User: An arginine stands out from a helix at this site on a LuxR-family regulatory protein from Geodermatophilaceae. How does a nanobody meet it? Here are the sequences.

Target, possibly a single domain of the protein: MPSPPSTTPTAGVRPRSSLTGRDLEALRHLAAGRSTAAIAAAMSVSTNTVRTRIHRLQSKLDAPARDQVVPRARALGVL

Starting nanobody: QVQLAETGGGLVQPGGARTLSCAASESVSRLYAVGWYRQAPGKPRELVAEIYSSGSINYGDSLKGRFTISRDNAANTVNLQMNNLAPEDTALYYCNAIKDRGGTAYEYWGQGTQVTVSS

Structure prediction before any mutation:
């Protein structure tokens, strides 16, 4: 039986990539295959805000392109 | 430390319905997100649905509009209403929560509840 994938971090210990809640929210919409416009609508923000968030995710996850964000997140165990 | 407890699993006939409930050790309104994932044997874990503190909802693609997530602050639960269940919905369903502390998101998982849809 597979066990749950996560461990509980101790106080002062951070996840490997230091993602915010908003980072994870955007990431999970990306993993669902949502377009920038669909993510913006879901999160009640502008499409420019979504693009900025995705760019931040690329930086935090060392993903060289948008289409590598989700695969990289899965490889790192944050997704 | 957030603890999550799933209830509502069991055996369901095809075409049937079921509600899963996730209770949290702290107020669900103080969590950034609470939601449901599932994992069938031999398959990767997949998002089913999650609801964010903003009220934003993210549904997995495979649901075809059959599932609805809601937050019940009075009962301190997040519920997953599953309708028109089919054998492909058979899986271990996990509650998941995100708590944002100091700009860092921490993720917590329940132990899961089994939903089995007989063919």
């Amino acid at each position: 039986m597979p066990s749950p994938p996560s461990t509980t971090p101790t106080a002062g210990v951070r996840p490997r990539s230091s993602l915010t809640g908003r980072d994870l929210e955007a990431l999970r919409h990306l993993a669902a295959g949502r377009s920038t416009a669909a993510i913006a609508a879901a999160m009640s923000v502008s499409t420019n805000t979504v693009r900025t968030r995705i760019h931040r995710l690329q930086s935090k996850l060392d993903a060289p392109a948008r289409d590598q964000v989700v695969p990289r997140a899965r490889a790192l165990g944050v997704l | 430390q957030v603890q999550l407890a799933e209830t509502g699993g069991g055996l369901v006939q095809p075409g049937g319905a079921r509600t899963l409930s996730c209770a949290a050790s702290e107020s669900v309104s103080r969590l950034y997100a609470v939601g449901w994932y599932r994992q069938a044997p031999g398959k990767p874990r997949e998002l089913v649905a999650e609801i964010y503190s903003s009220g934003s909802i993210n549904y997995g693609d495979s649901l075809k509009g059959r599932f609805t997530i809601s937050r019940d602050n009075a009962a301190n639960t997040v519920n997953l209403q599953m309708n028109n269940l089919a054998p492909e919905d058979t899986a271990l369903y996990y509650c998941n929560a995100i708590k944002d502390r100091g700009g860092t998101a921490y993720e917590y998982w329940g132990q899961g509840t089994q939903v089995t849809v007989s063919s």

Advisor: That is the target's Arg28, numbering each chain sequentially rather than by an antibody scheme. The binder's Glu50 and Glu107 form salt bridges with it, Tyr37 hydrogen-bonds to it, and Ile98 lies against it. Nearby, the binder's Tyr32 covers the target's Gly21, Arg22 and Glu25, while CDR2 reaches His29, Arg34 and Ala42. None of these binders has been made or assayed, so every structure and outcome is a prediction.

User: What does A105Q do, in CDR3?

Advisor: Predicted affinity decreases sharply. The binder's Ala105 makes a backbone-to-backbone hydrogen bond with the target's Leu19 and nestles against Thr20 and Leu24. With glutamine, the model cannot place the binder reliably. Such a close approach probably leaves no room for a long side chain.

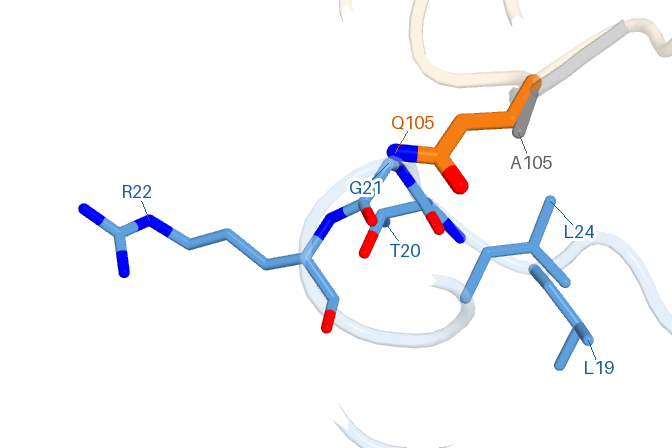
A105Q laid onto the earlier pose near Leu19, Thr20 and Leu24, with the old side chain gray, the new one orange and target residues blue. Dashes in these pictures mark polar contacts in a single prediction; a bond that most other predictions lack is treated as absent in the text.

User: And N58L, in CDR2?

Advisor: The predicted effect is positive, and this variant becomes the current lead. Asn58 touches the target's His29 and hydrogen-bonds to Arg34 and the Arg28 backbone. Leucine gives up those bonds and rests against Arg28 and His29. Arginine's hydrocarbon stem and histidine's ring apparently offer a good surface for a nonpolar partner.

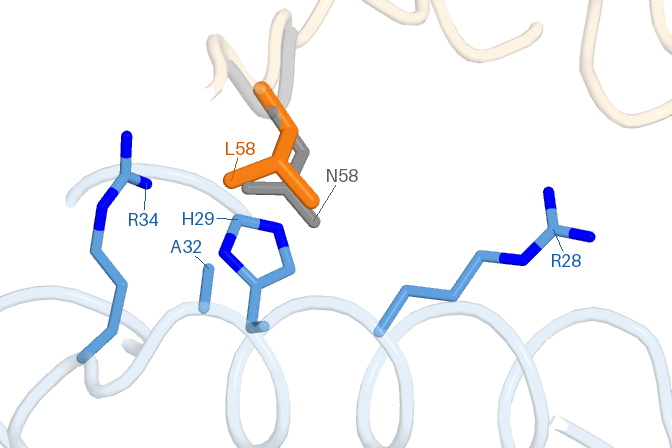
N58L beside the target's Arg28, His29, Ala32 and Arg34.

User: What about S53R/K99L?

Advisor: This variant is more likely to bind, by the model, and takes over as the current lead. Neither position, in CDR2 and CDR3 respectively, keeps in touch with the target before or after. The contacts do not explain the gain, and neither swap can be credited alone.

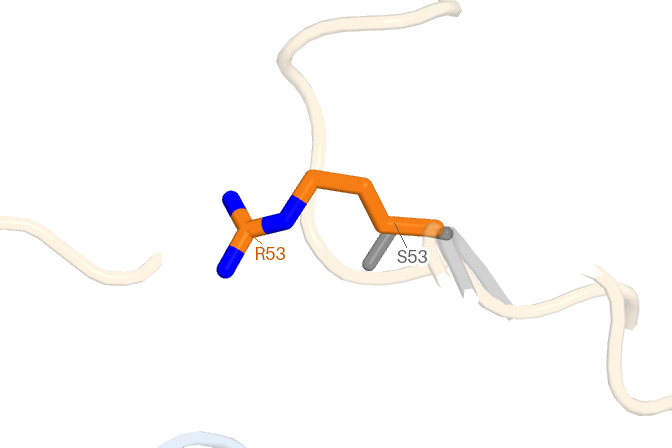
S53R, with no target residue near enough to draw.

User: How does N96D fare?

Advisor: Predicted affinity is essentially unchanged, so the swap is dropped. At the base of CDR3, Asn96's hydrogen bond to the target's Arg28 becomes a salt bridge. The binder's Tyr94 and Thr104 gain contacts, while Glu50 fits less closely against Arg28. Another acid may add little where the arginine already has acidic partners.

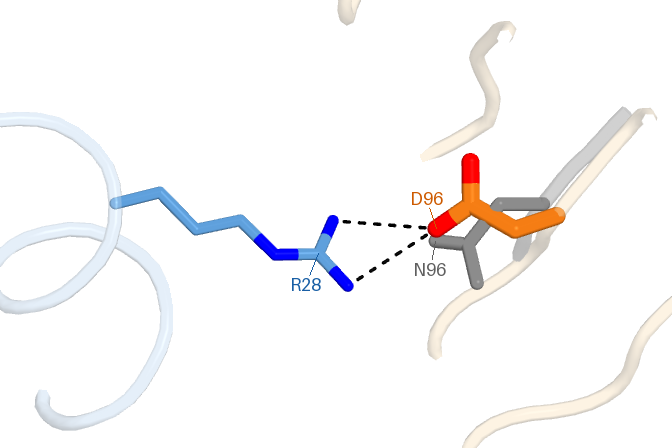
N96D next to the target's Arg28.

User: Suppose two CDR2 tyrosines lose their hydroxyls, in Y52F/Y59F.

Advisor: The predicted effect is negative. Phe52 keeps the contact with the target's Glu25 and adds Arg28, but position 59 loses its backbone hydrogen bond to Arg34. The binder's Ser54 and Ser56 gain bonds, while Asp61 parts from Arg34, and Asn96 and Ile98 from Arg28. Those losses may outweigh the gains, though either swap could be responsible.

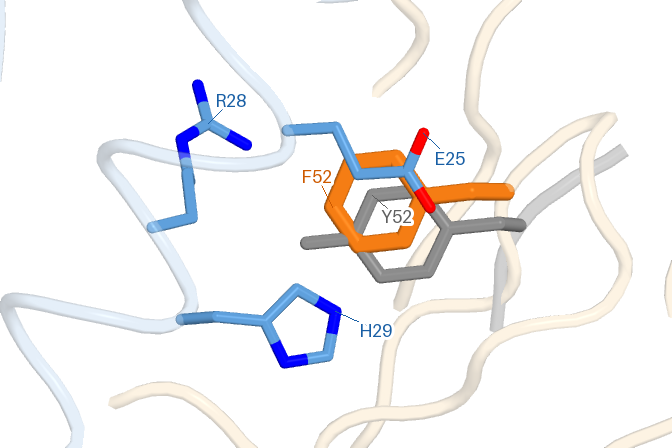
Y52F with the target's Glu25, Arg28 and His29.

User: What happens with S56P?

Advisor: By the model, it is much less likely to bind. Ser56 in CDR2 hydrogen-bonds to the backbone of the target's Ala42, which proline only grazes. The binder shifts, and its Tyr59 and Asp61 let go of Arg34. Proline cannot donate a hydrogen bond, and its ring may fit this spot poorly.

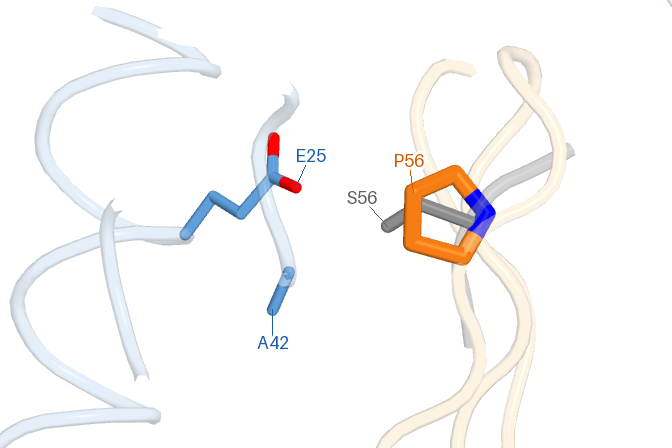
S56P near the target's Glu25 and Ala42.

User: Does D100E matter?

Advisor: The predicted effect is neutral, and the current lead stays. Asp100 in CDR3 sits against the target's Gly21 and hydrogen-bonds to its backbone. Glutamate keeps the bond but loses the snug contact as the binder moves. Either acid seems able to serve.

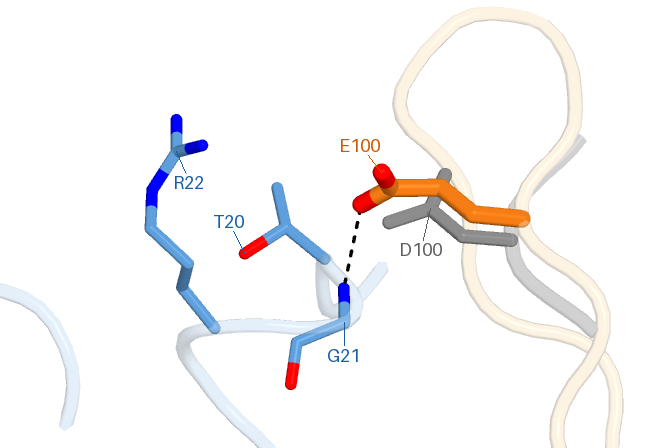
D100E by the target's Thr20, Gly21 and Arg22.

User: And L58Q?

Advisor: Predicted affinity decreases steeply. Glutamine touches and hydrogen-bonds to the target's His29, but abandons leucine's contact with Arg28. Together with the asparagine result, this suggests that nonpolar coverage is worth more here than an amide's hydrogen bonds.

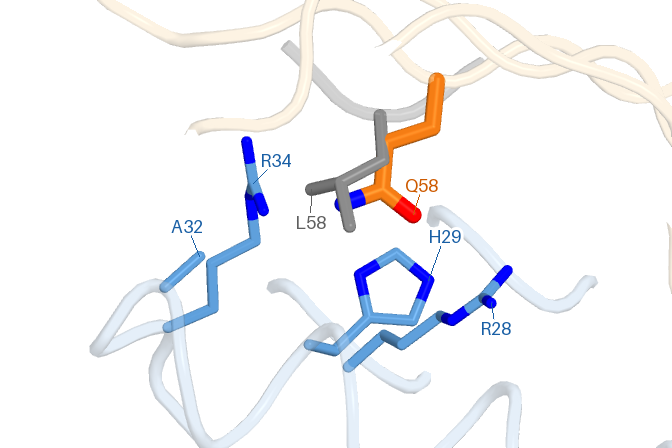
L58Q among the target's Arg28, His29, Ala32 and Arg34.

User: What comes of E50V?

Advisor: It is about as likely to bind, by the model, and is not kept. Glu50 in CDR2 lies along the target's Arg28 and forms a salt bridge, whereas valine hardly reaches it. The bridge looks dispensable in this design, perhaps because its attraction only repays the cost of stripping water from the charges.

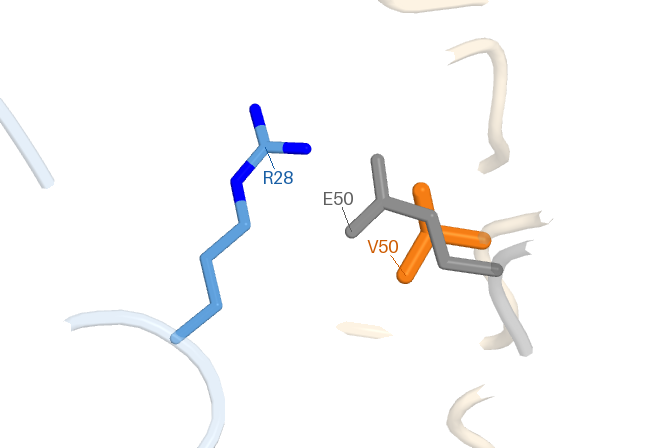
E50V facing the target's Arg28.

User: How about S56E/I98S?

Advisor: The predicted effect is strongly negative. Originally, Ser56 bonds to the target's Ala42 backbone and Ile98 in CDR3 covers Leu24 and Arg28; the variant yields no trustworthy complex. Glutamate may be too large, or serine may leave a nonpolar patch bare, but the pair cannot be separated.

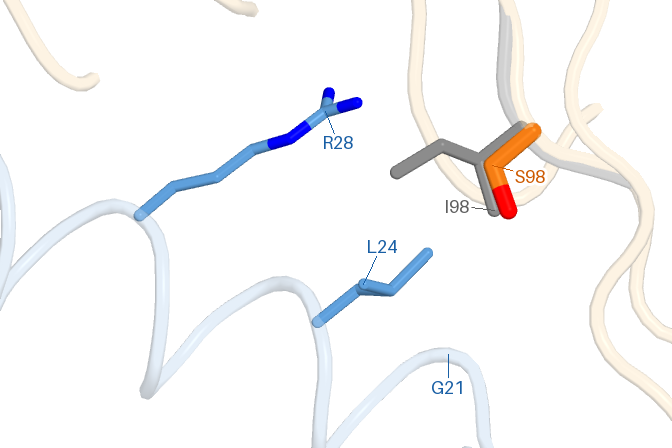
I98S laid onto the earlier pose, with the target's Gly21, Leu24 and Arg28.

User: What does T104W bring to CDR3?

Advisor: Predicted affinity decreases. Thr104 just brushes the target's Leu19, while tryptophan leans on Ser18. The binder moves, and its Tyr59 and Asp61 lose their hold on Arg34. Accommodating the big ring may cost contacts across the interface.

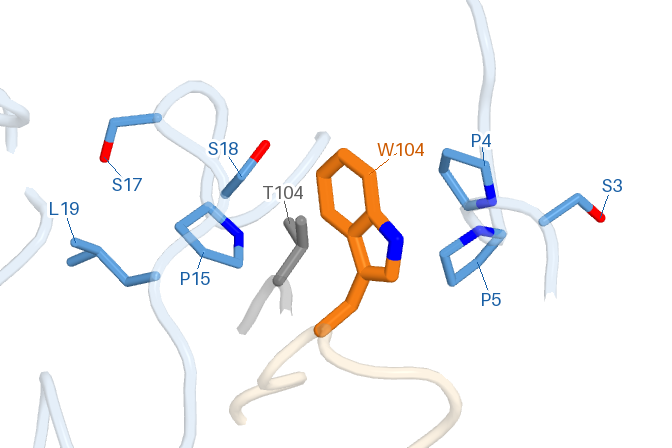
T104W near the target's Pro4, Pro5, Ser18 and Leu19.

User: And Y32D/Y59S?

Advisor: This variant is far less likely to bind, by the model. Tyr32 in CDR1 spans the target's Gly21, Arg22 and Glu25 and hydrogen-bonds to Glu25; aspartate reaches only Gly21. Ser59 loses the backbone bond to Arg34. The binder repositions, gaining bonds through Ser54 and Ser56 but losing those from Tyr37 and Asn96 to Arg28 and from Asp61 to Arg34. Removing the ring and putting an acid near Glu25 plausibly hurts, though Y59S may share the blame.

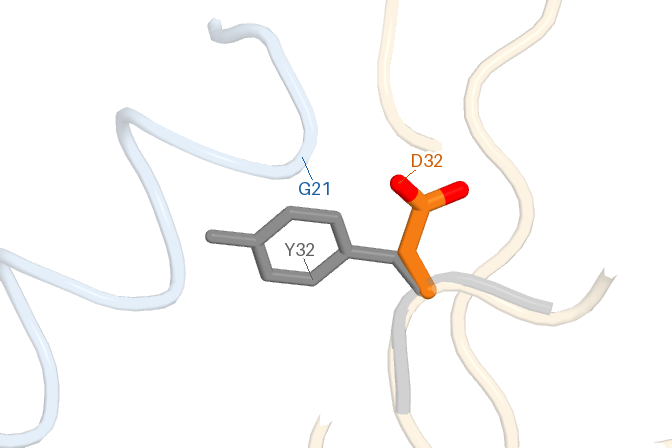
Y32D by the target's Gly21, with the old binder laid onto the new pose.

User: What about E107L, in CDR3?

Advisor: Predicted affinity increases, making this the current lead. Glutamate's salt bridge with the target's Arg28 gives way to leucine's contacts with Leu24 and Val78. The binder's Arg45 also gains a hydrogen bond to the Leu79 backbone, and Thr104 one to Ser18. Burying that hydrophobic patch seems to be worth more than the charge pair.

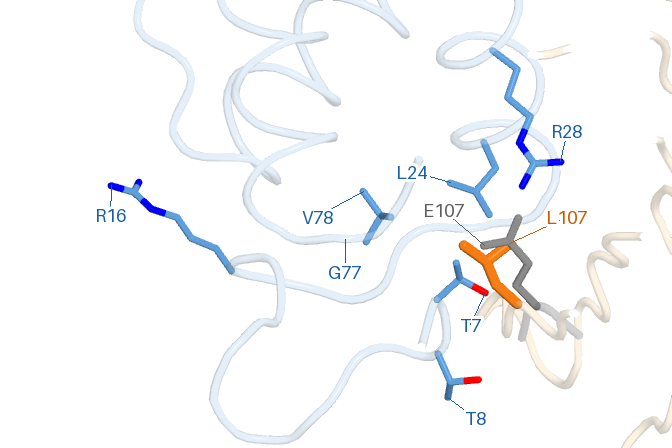
E107L with the target's Leu24, Arg28 and Val78.

User: How does L58F/Y108I compare?

Advisor: The predicted effect is negative. In the current lead, Leu58 fits among the target's Arg28, His29, Ala32 and Arg34. Phenylalanine keeps His29 and Arg34 but trades the others for Ala42. In CDR3, Tyr108 has no lasting contact and isoleucine only skims the target's Thr7. The ring may be the wrong shape for position 58, although Y108I could contribute.

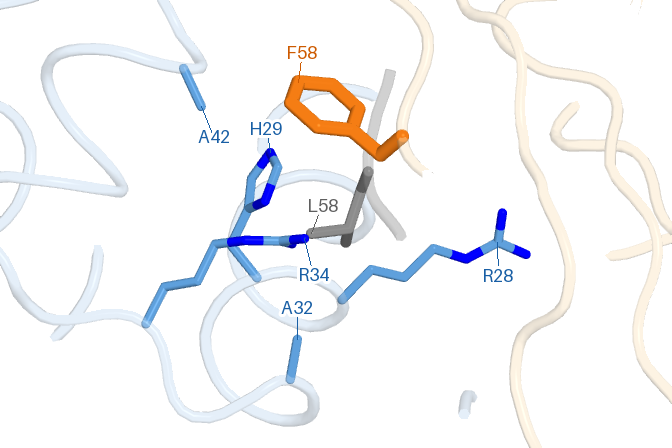
L58F among the target's Arg28, His29, Ala32, Arg34 and Ala42.

User: And L107P?

Advisor: By the model, it is less likely to bind. Proline loses leucine's contacts with the target's Leu24 and Val78. The binder shifts, separating its Arg45 from Leu79 and its Tyr94 from Pro5. Being nonpolar is apparently not enough: the side chain must also reach the patch, and proline may bend the backbone too.

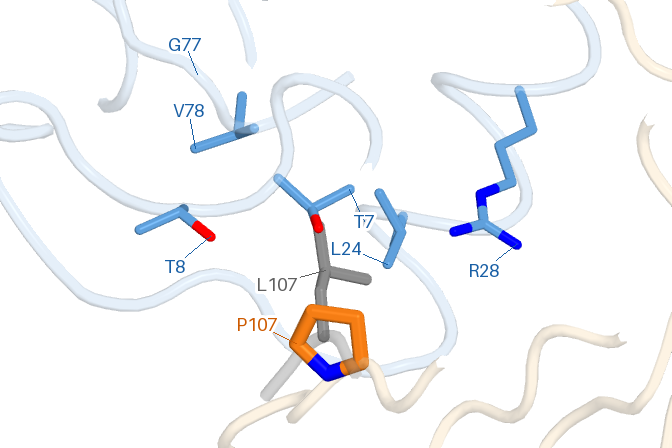
L107P near the target's Leu24, Arg28 and Val78.

User: What follows from D100S/L107R?

Advisor: Predicted affinity decreases greatly. Asp100 normally holds the target's Gly21, and Leu107 covers Leu24 and Val78; after both swaps, the binder has no dependable placement. Arginine would bring a positive charge to a greasy patch near the target's Arg28, a plausible problem, but losing the acid may matter as well.

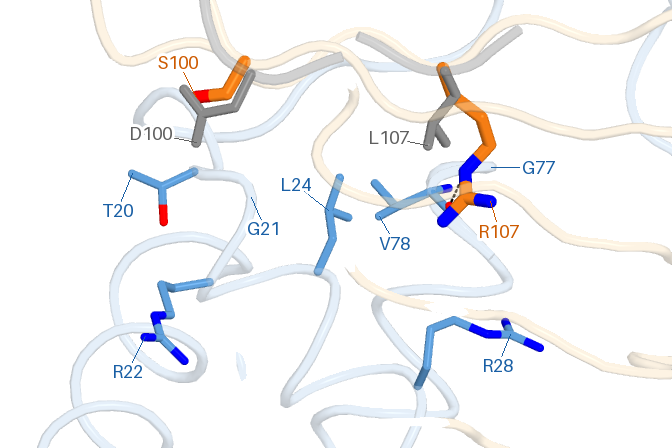
D100S/L107R with the target's Gly21, Leu24, Arg28 and Val78.

User: Does S56T change anything?

Advisor: Yes, the predicted effect is negative. Threonine keeps the hydrogen bond to the target's Ala42 backbone and adds close contact there, while the binder's Tyr94 leaves Pro5. The local contacts do not explain the decline, though a cramped spot would fit the proline and glutamate variants too.

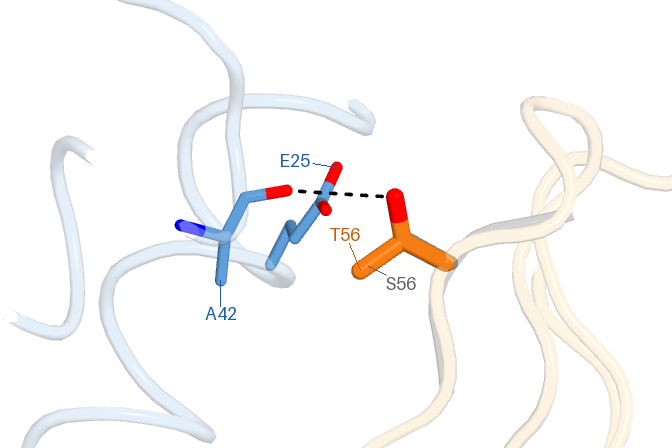
S56T beside the target's Glu25 and Ala42.

User: What if L58N/L107E restores two starting residues?

Advisor: That variant is much less likely to bind, by the model. Asn58 touches the target's His29 and bonds to Arg34, and Glu107 regains its salt bridge with Arg28, but Ala32, Leu24 and Val78 lose the leucines' cover. The binder's Arg45, Glu50 and Tyr94 also lose contacts. This agrees with the predicted gain from each leucine separately.

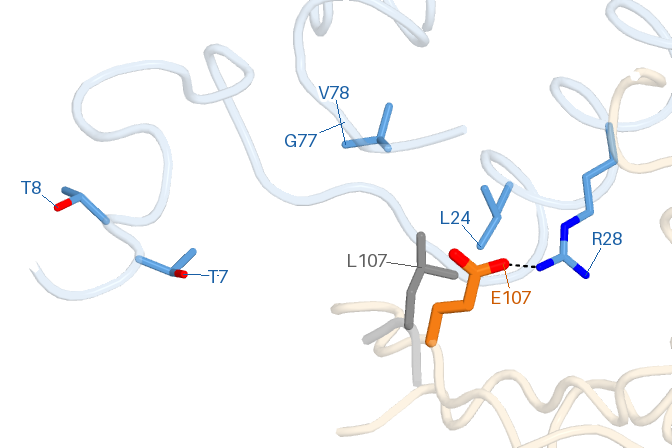
L107E with the target's Leu24, Arg28 and Val78.

User: And Y52F/L58F?

Advisor: Predicted affinity decreases. Phe52 spreads from the target's Glu25 onto Leu24 and Arg28, while Phe58 keeps Arg28 and His29 but loses Ala32 and Arg34. In the shifted complex, the binder's Leu47 and Ser54 gain contacts, but Arg45 releases Leu79, Ser56 releases Ala42, and Glu50 loosens against Arg28. Both swaps appear only in pairs, so neither is shown to be harmful alone.

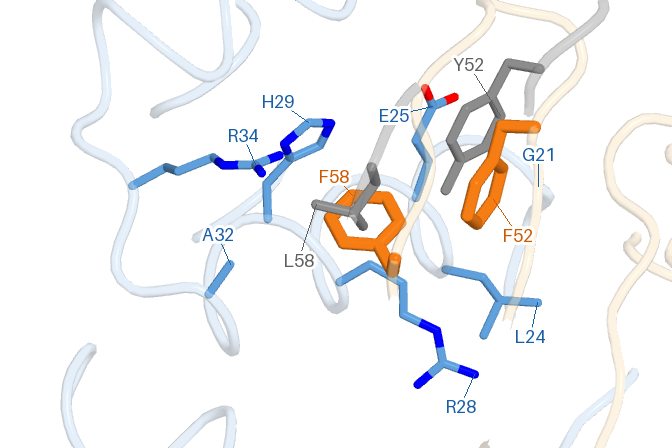
Y52F/L58F near the target's Leu24, Glu25, Arg28, His29, Ala32 and Arg34.

User: Which design comes out best overall?

Advisor: The one carrying S53R/N58L/K99L/E107L. Its predicted affinity is far higher than the starting nanobody's, and its interface is modelled with confidence.

Its sequence is: QVQLAETGGGLVQPGGARTLSCAASESVSRLYAVGWYRQAPGKPRELVAEIYRSGSILYGDSLKGRFTISRDNAANTVNLQMNNLAPEDTALYYCNAILDRGGTAYLYWGQGTQVTVSS

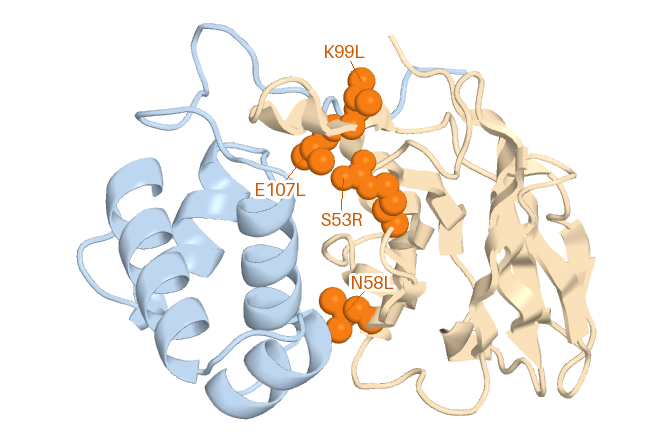
The whole final complex, with the target pale blue, the binder pale orange and side chains that differ from the start as orange spheres.

User: So what does this target want from a binder?

Advisor: The predictions favor nonpolar side chains of the right shape flanking the target's Arg28. The clearest cases are the binder's Leu58, against Arg28, His29, Ala32 and Arg34, and Leu107, on Leu24 and Val78. The binder's Tyr37, Glu50 and Asn96 supply polar partners for Arg28, yet adding a salt bridge at 96 or removing the one at 50 makes little predicted difference.

They also favor small residues where the chains appear to come close: the binder's Ala105 beside the target's Leu19, and Ser56 beside Ala42. Either acid at binder position 100 suits the target's Gly21 backbone. The binder's Tyr32, over Glu25, and Ile98, over Leu24, look worth keeping, though that evidence comes from paired swaps, as does the support for Tyr52, Tyr59, Arg53 and Leu99.

By the model, the things to avoid in the binder are amides at 58, glutamate or proline at 107, proline or even threonine at 56, and added bulk at 104 or 105.